The binder covers a largely helical surface of an HTH domain-containing protein from Fulvivirga. This surface joins the target's hydrophobic N-terminus to a later helix, where nonpolar side chains lie among glutamates. The binder is an antibody Fv.

Target sequence: MIIGRLLQLEDLIAEKSTGPLEELAEKMEMSIELTKAYIESLEELRDCKIDYSPEYSSFVFKTPC

Starting design: VH: QVQLQESGPGLVKPSQTLSLTCSFSGFSLSGSGSEEGWIRQPSGKGLEWLAHIDWEDDKYYNPSLKSRLTISKDTSKNQVSLKITSVTAADTAVYFCAHDDGDGSGFDYWGQGTLVTVSS VL: DIQMTQSTSSLSASVGDRVTITCRASQSIYGILNWYQQKPGKAVKLLIYYARFLHSGVPSRFSGSGSGTDYTLTISSLQQEDFATYFCQQGLTTPFTFGQGTKLEIK

Co-folded model of the target and the binder:
Amino acid sequence: MIIGRLLQLEDLIAEKSTGPLEELAEKMEMSIELTKAYIESLEELRDCKIDYSPEYSSFVFKTPC
Amino acid sequence: QVQLQESGPGLVKPSQTLSLTCSFSGFSLSGSGSEEGWIRQPSGKGLEWLAHIDWEDDKYYNPSLKSRLTISKDTSKNQVSLKITSVTAADTAVYFCAHDDGDGSGFDYWGQGTLVTVSS
Amino acid sequence: DIQMTQSTSSLSASVGDRVTITCRASQSIYGILNWYQQKPGKAVKLLIYYARFLHSGVPSRFSGSGSGTDYTLTISSLQQEDFATYFCQQGLTTPFTFGQGTKLEIK
Repeated sequence: MIIGRLLQLEDLIAEKSTGPLEELAEKMEMSIELTKAYIESLEELRDCKIDYSPEYSSFVFKTPC
Repeated sequence: QVQLQESGPGLVKPSQTLSLTCSFSGFSLSGSGSEEGWIRQPSGKGLEWLAHIDWEDDKYYNPSLKSRLTISKDTSKNQVSLKITSVTAADTAVYFCAHDDGDGSGFDYWGQGTLVTVSS
Repeated sequence: DIQMTQSTSSLSASVGDRVTITCRASQSIYGILNWYQQKPGKAVKLLIYYARFLHSGVPSRFSGSGSGTDYTLTISSLQQEDFATYFCQQGLTTPFTFGQGTKLEIK
């Protein structure tokens, strides 16, 4: 349920294929605000910061995790 | 509007199998992205999650009852079912079915519940 | 398993009061917490999901907050129809577990 959505988000970020926040929210079929909450939860769960990269047009993990 | 209706036997004798059915209206179980589950509440007690099934037909069970539970979905009838084998008095409860629209928002629609009593 | 604890089983308040109901998880749940309202003979209602988002049709006097292990549901101005039992539930991992409930009684 939520873990499935978190795994979906994690995969998109690892593949550098999220797009900007609006596109990510659309892909996830969630509101923008809920999508932000998911990113925050994933950061805490993995102890790894997630930032938007204009170069990749995607959210990316900031290394090292 | 999504509505859920539980159907159950009311009374079941110990050692028998309890069978429950949830009928959905206003939503199709053949769609994607949703999950359906069963929660029970013994009289005057808290809520206990039992099982859920997702749109890919993956099934999840409460480990404390896992070997006794079977959840299934019949998309042609728009129904979700739960079986509990080898019932005892401890299985006496109100049984709810519930729906999650799959965005991680929890169970956003519940049935009114059906009482099942296990008694000789 | 993640245990959810609502330390107050019963709470009395008057119409118009601000009421806070608390919930603690046995481990961090990263905001993945829902609040439900139960009234006798009625379907359970989702009030708050993901700790802080108001479910559709829920009055704005309901709000949620918290992080980590500590979460709260707040009713800013209690109404007569808010007499009910309130449950928290973690949605992070199975088994999805509920708090024991807090019964809100109107004085």

Binder residues are labelled HC (heavy chain) or LC (light chain), and unlabelled residues belong to the target. Numbering runs sequentially along each chain and follows no antibody scheme. Every structure and binding outcome here is computed, with no experimental measurement behind it.

Initially, HC E35, HC D100, HC F107 and LC F96 surround M1, while LC I32 rests against I2. LC Y30, LC Y49, LC Y50 and LC F53 line the helix from E33 to L45. Each step applies script-chosen mutations to the best design so far, called the working design.

## Step 1: Three CDR loops

The predicted consequence of HC G102Y with LC Y50I/G91Y is weakened binding, so the starting design stays. Beforehand, LC Y50 in CDR-L2 lies against I2, L34, A37 and Y38 and hydrogen-bonds to S41. The HC G102 backbone bonds to R5, and LC G91 grazes I2. Isoleucine lacks tyrosine's ring and hydroxyl, which may matter, but the variant cannot be placed reliably and no mutation can be singled out.

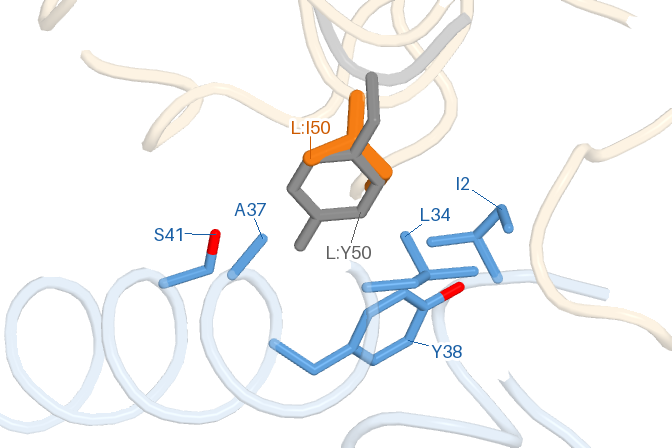
LC Y50I, with the old side chain in gray, the new one in orange and target residues I2, L34, A37, Y38 and S41 in blue. These views use one predicted model apiece and draw its polar contacts as dashes; some don't hold up in repeat predictions, and the text doesn't count them.

## Step 2: CDR-H3 and CDR-L1

If HC G102S/D103L and LC I32Q go ahead, the working design is expected to remain by far the better binder. In it, HC G102 bonds to R5, HC D103 skims R5, E29, M30 and L34, and LC I32 meets I2. Polar glutamine may suit I2 poorly, although the variant yields no trustworthy arrangement against which to check this.

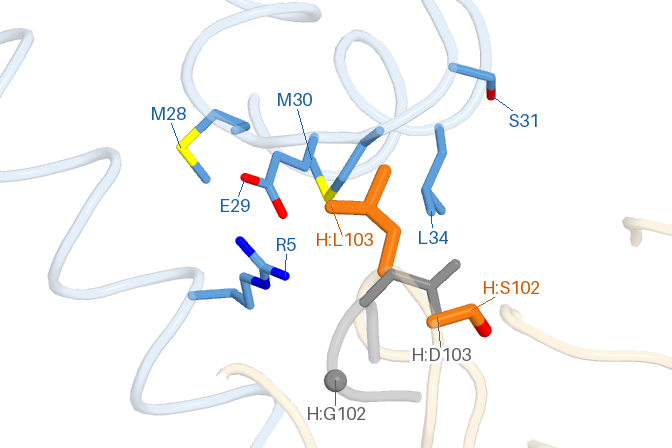
HC G102S/D103L laid onto the earlier design's pose, near R5, E29, M30 and L34.

## Step 3: CDR-H1 and CDR-L3

With HC S32R and LC F96Y, the binder is predicted to hold the target far more firmly, and both mutations enter the working design. HC S32 has no stable contact, whereas the arginine just reaches E29, offering a complementary charge. LC 96 keeps an aromatic ring against M1, which gains HC Y60 and LC T94 as neighbours and loses HC F107. Either charge attraction or this repacking could account for the gain.

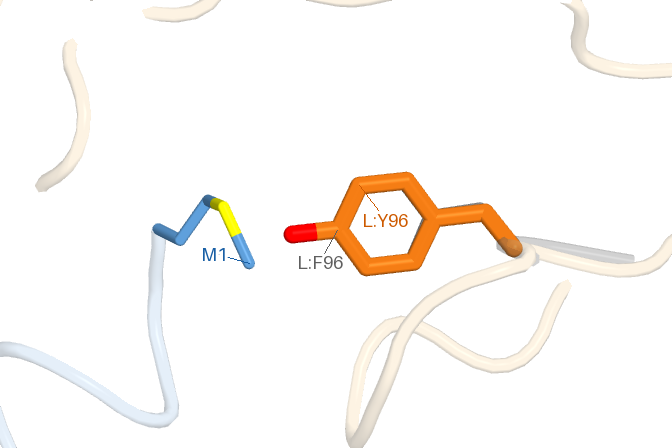
LC F96Y beside M1.

## Step 4: Leucine at LC 96

The LC Y96L substitution reduces predicted affinity and is discarded. Tyrosine sits against M1, but leucine only brushes it. The contact between LC T94 and M1 also disappears, as does a backbone hydrogen bond from HC D103 to Y38. Methionine often packs favorably on aromatic faces, so the smaller aliphatic side chain probably supports it less well.

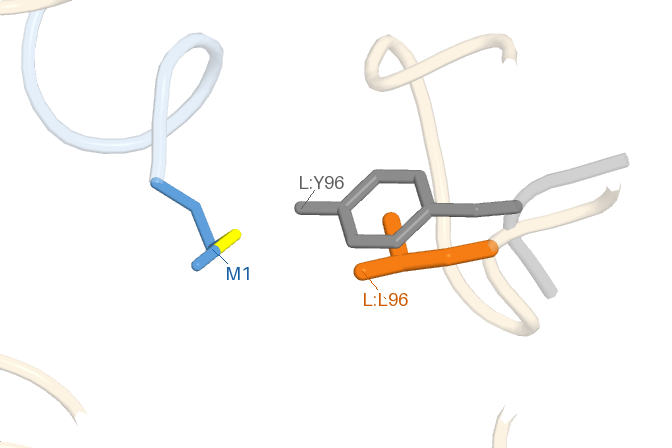
LC Y96L beside M1.

## Step 5: HC 35 and LC 30

Computed ranking of HC E35T with LC Y30R places the pair far below the working design. HC E35 ordinarily touches M1 and hydrogen-bonds to its backbone. LC Y30 spans S41, E44 and L45, with its own backbone bonded to S41. The variant has no dependable binding geometry, perhaps because both the N-terminal and helical contacts are disturbed.

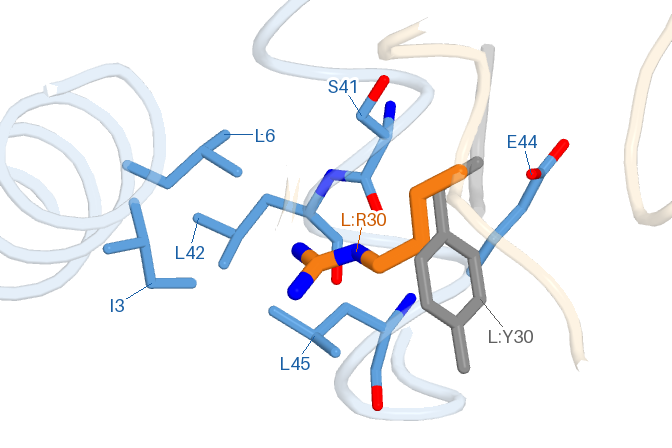
LC Y30R laid onto the earlier design's pose, near I3, L6, S41, E44 and L45.

## Step 6: CDR-H2 and CDR-L2

The modelled consequence of HC Y60H with LC F53Y is greatly weakened binding, and neither is kept. HC Y60 normally contacts M1, while LC F53 covers E33, L34 and A37. Both replacements add polarity at largely nonpolar contacts, a plausible cost, though the variant's placement is too uncertain to confirm it.

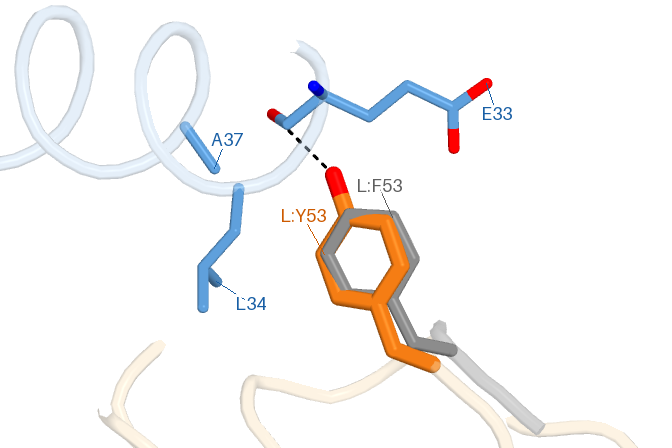
LC F53Y with E33, L34 and A37.

## Step 7: Two charged positions

If HC E35G and LC R52K are introduced, the working design is predicted to remain much the stronger binder. Glycine gives up the packing and hydrogen bond that HC E35 makes with M1, and LC T94 also leaves M1. In CDR-L2, the salt bridge from LC R52 to E40 fades to a glancing contact, although lysine keeps the positive charge. These losses come together, so their costs cannot be separated.

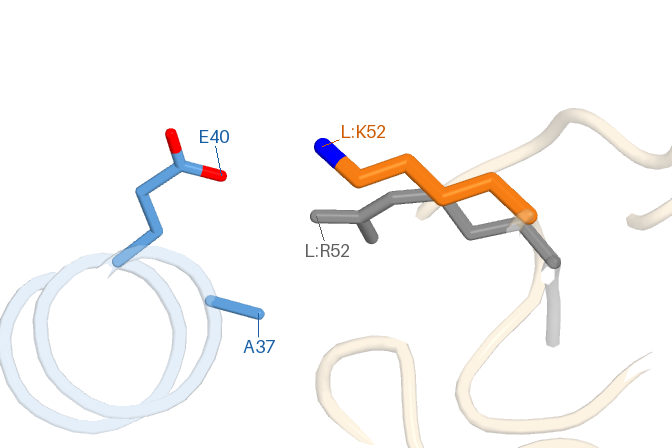
LC R52K with A37 and E40.

## Step 8: Glutamate at LC 91

With LC G91E, the modelled binder grips the target far more firmly, and the mutation is carried forward. Glycine in CDR-L3 scarcely reaches I2, whereas glutamate packs against it. The gain comes despite losing the HC D103 backbone bond to Y38 and the LC T94 contact with M1. Glutamate's methylene groups probably fill space beside I2. Its charge might also suit the nearby N-terminus, though no salt bridge is seen.

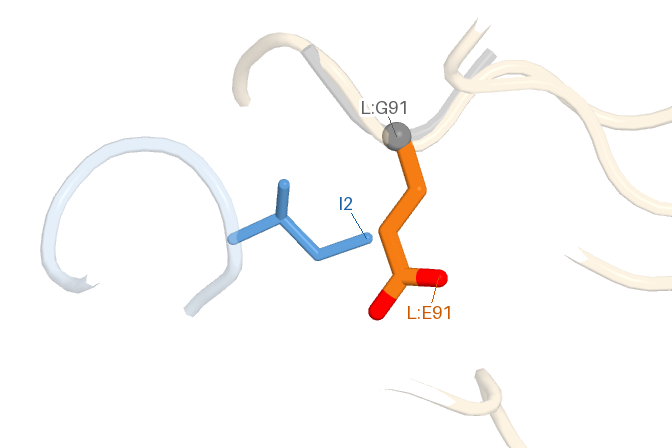
LC G91E beside I2.

## Step 9: Threonine at HC 103

The HC D103T substitution is about neutral for predicted affinity and is not adopted. Aspartate lightly touches R5, E29, M30 and L34, while threonine grazes only L34, and LC Y49 loses its packing there. The negative charge at this CDR-H3 position appears to contribute little.

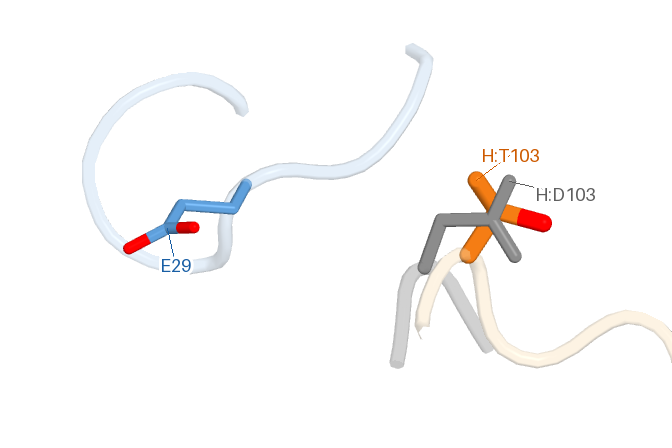
HC D103T near E29.

## Step 10: In and around CDR-L2

Computed ranking of LC Y49F/R52L/F53W puts it far below the working design. The framework residue LC Y49 originally meets L34, LC R52 pairs with E40, and LC F53 lies over E33, L34 and A37. Leucine cannot form the salt bridge, and tryptophan may be too bulky for the helix face. Without a reliable model of this complex, both explanations remain conjecture.

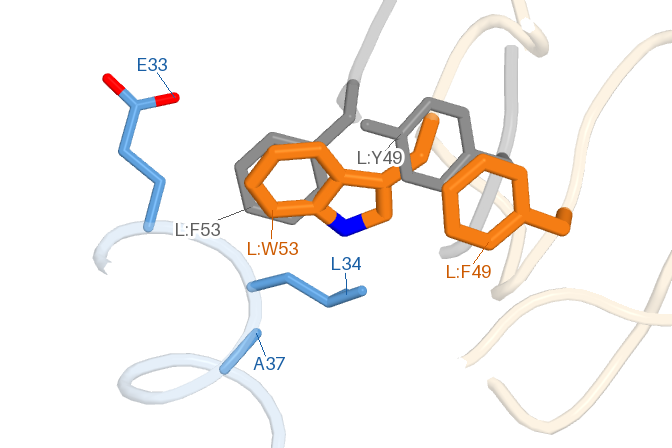
LC Y49F/F53W with E33, L34 and A37.

## Step 11: Two tyrosine hydroxyls

For LC Y30F/Y96F, the predicted consequence is much weaker binding, and the working design stands. Local contacts do not explain this: LC F30 keeps the tyrosine's contacts with S41, E44 and L45, and LC F96 packs against M1 and I3 where tyrosine by now only grazes M1.

Elsewhere, HC D100 gains packing and a hydrogen bond with M1, and the HC G104 backbone bonds to Y38. However, HC Y60 leaves M1 and the salt bridge from LC R52 to E40 breaks. These indirect losses may outweigh the gains.

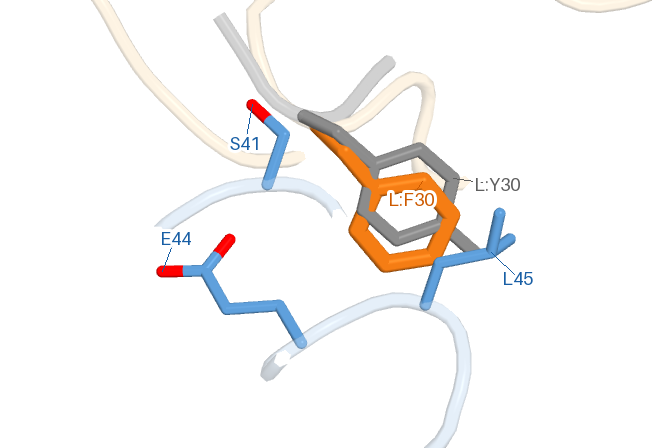
LC Y30F with S41, E44 and L45.

## Step 12: Tyrosine at LC 91

If LC E91Y goes ahead, the working design is expected to stay the better binder. Both side chains lie against I2, but with tyrosine present, LC Y50 loses its own contact with I2 while LC L92 gains one with I3. The larger ring may crowd this site, or glutamate's charge may be missed.

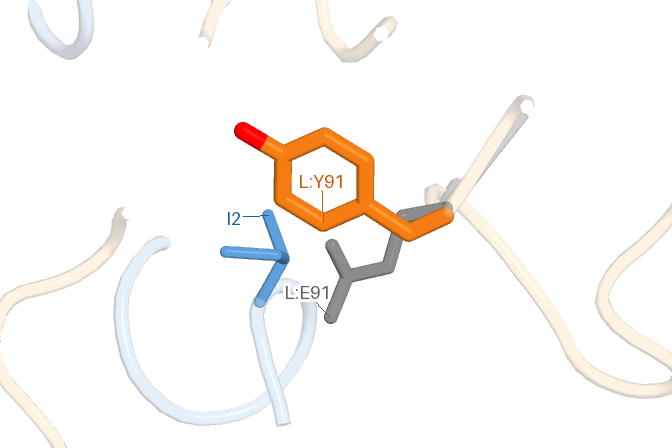
LC E91Y beside I2.

## Step 13: Two aspartates and LC 32

With HC D100L/D103T and LC I32A, the binder is computed to hold the target more firmly, and all three join the working design. HC 100 has no persistent contact before or after. HC T103 replaces aspartate's faint contacts with packing against M30 and a backbone hydrogen bond to Y38, while LC A32 still meets I2.

New backbone-to-backbone hydrogen bonds link LC E91 to I2, and LC L92 to I2 and I3. Meanwhile, HC E35 and HC H52 release M1. The smaller alanine may let CDR-L3 settle along the N-terminal segment. Since HC D103T alone is neutral, the gain seems to need at least one of its partners.

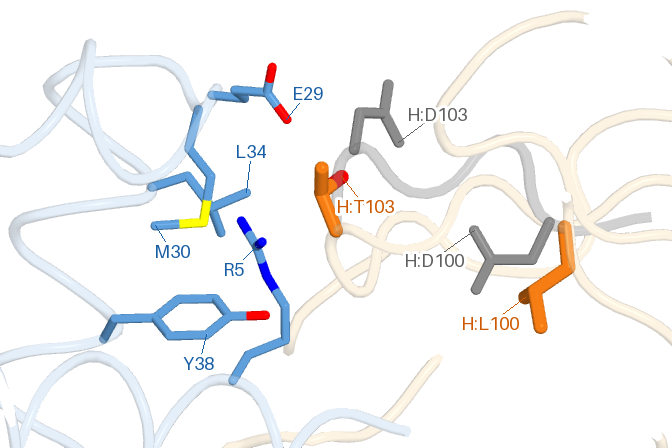
HC D100L/D103T with R5, E29, M30, L34 and Y38.

## Step 14: LC 30 and LC 92

The LC Y30R/L92I double substitution sharply reduces predicted affinity and is dropped. It removes the ring covering S41, E44 and L45, and puts a β-branched residue where the CDR-L3 backbone pairs with I2 and I3. No convincing bound arrangement emerges. LC Y30R also features in step 5, which casts suspicion on it, but neither step tests it alone.

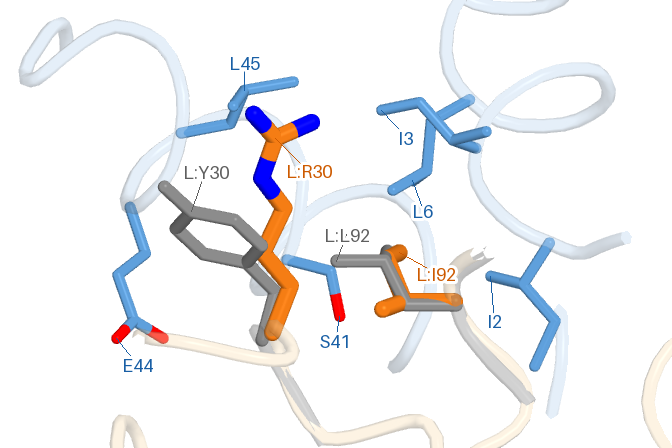
LC Y30R/L92I laid onto the earlier design's pose, near I2, I3, S41, E44 and L45.

## Step 15: HC 102 and LC 93

Computed ranking of HC G102S with LC T93I places the pair roughly level with the working design, which is retained. Serine, like glycine, only skims R5. Isoleucine turns threonine's light touch on M1 and I3 into packing, yet this added hydrophobic contact brings no evident net benefit.

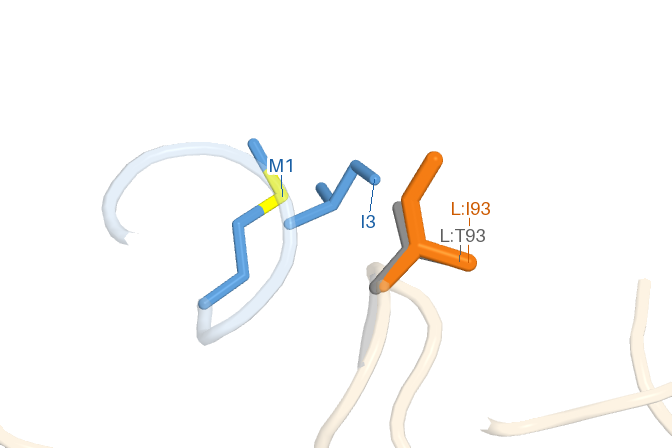
LC T93I with M1 and I3.

## Step 16: Both CDR3 loops

The expected consequence of HC G102S with LC L92R/T93Q is greatly weakened binding, so the set is rejected. LC R92 retains the backbone bonds to I2 and I3 but loses leucine's packing against I3. LC Q93 grazes only M1, and the binder shifts on the target. HC S102 still skims R5 and is tolerated in step 15, so the likelier cause is the pair of long polar side chains beside the hydrophobic N-terminus.

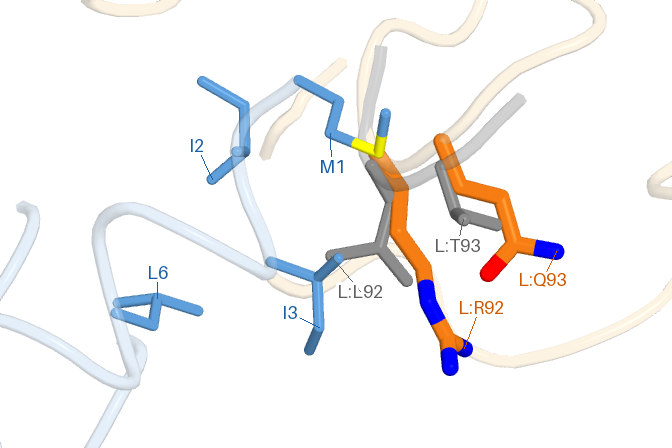
LC L92R/T93Q with M1, I2, I3 and L6.

## Step 17: Phenylalanine at LC 96

If LC Y96F goes ahead, the variant is predicted to roughly match the working design, so tyrosine stays. LC Y96 at this stage packs against M1 and hydrogen-bonds to its backbone, and phenylalanine keeps only the packing. Together with step 4, this suggests that the ring matters more than the hydroxyl. The loss in step 11 may therefore reflect LC Y30F or the different background.

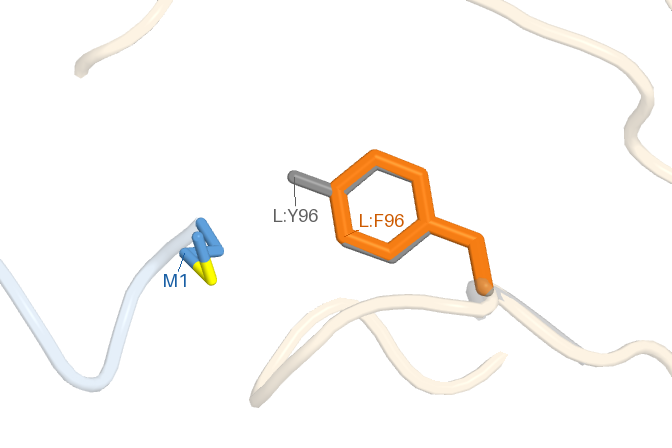
LC Y96F beside M1.

## The final design and the target's preferences

The best design overall comes from step 13 and carries HC S32R/D100L/D103T and LC I32A/G91E/F96Y. It is predicted to bind far better than the start. Its confidently modelled interface includes a salt bridge from HC R32 to E29 and a backbone hydrogen bond from the framework residue LC G68 to E44.

Final design: VH: QVQLQESGPGLVKPSQTLSLTCSFSGFSLSGRGSEEGWIRQPSGKGLEWLAHIDWEDDKYYNPSLKSRLTISKDTSKNQVSLKITSVTAADTAVYFCAHLDGTGSGFDYWGQGTLVTVSS VL: DIQMTQSTSSLSASVGDRVTITCRASQSIYGALNWYQQKPGKAVKLLIYYARFLHSGVPSRFSGSGSGTDYTLTISSLQQEDFATYFCQQELTTPYTFGQGTKLEIK

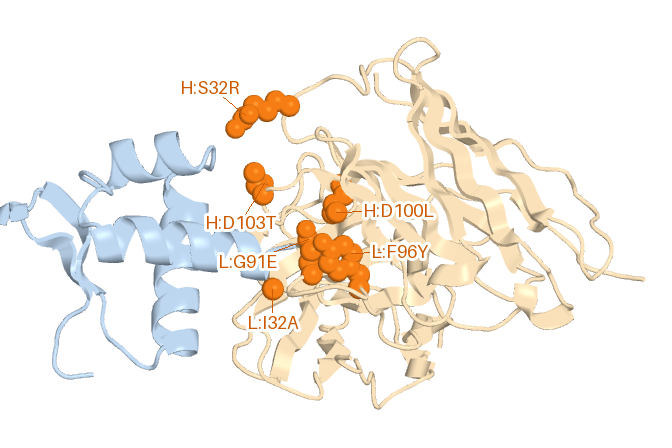
The final complex, with the target in pale blue, the binder in pale orange and side chains that differ from the start as orange spheres.

At the target's N-terminus, the predictions favor close packing and backbone pairing with CDR-L3. Single mutations support glutamate over glycine or tyrosine at LC 91, against I2, and an aromatic ring over leucine at LC 96, against M1. Evidence from combined mutations is less direct, but favors leucine at LC 92 against I3, tyrosine at HC 60 against M1, and a small nonpolar residue at LC 32.

Along the later helix, the predictions favor keeping the aromatic LC Y30, LC Y50 and LC F53, with LC R52 opposite E40. At the preceding loop, HC R32 complements E29 and HC T103 rests against M30, though neither is shown to help alone. The changes to avoid are those that accompany predicted losses: removing rings from these contacts, placing long polar side chains at LC 32, LC 92 and LC 93, and breaking the arginine salt bridge to E40.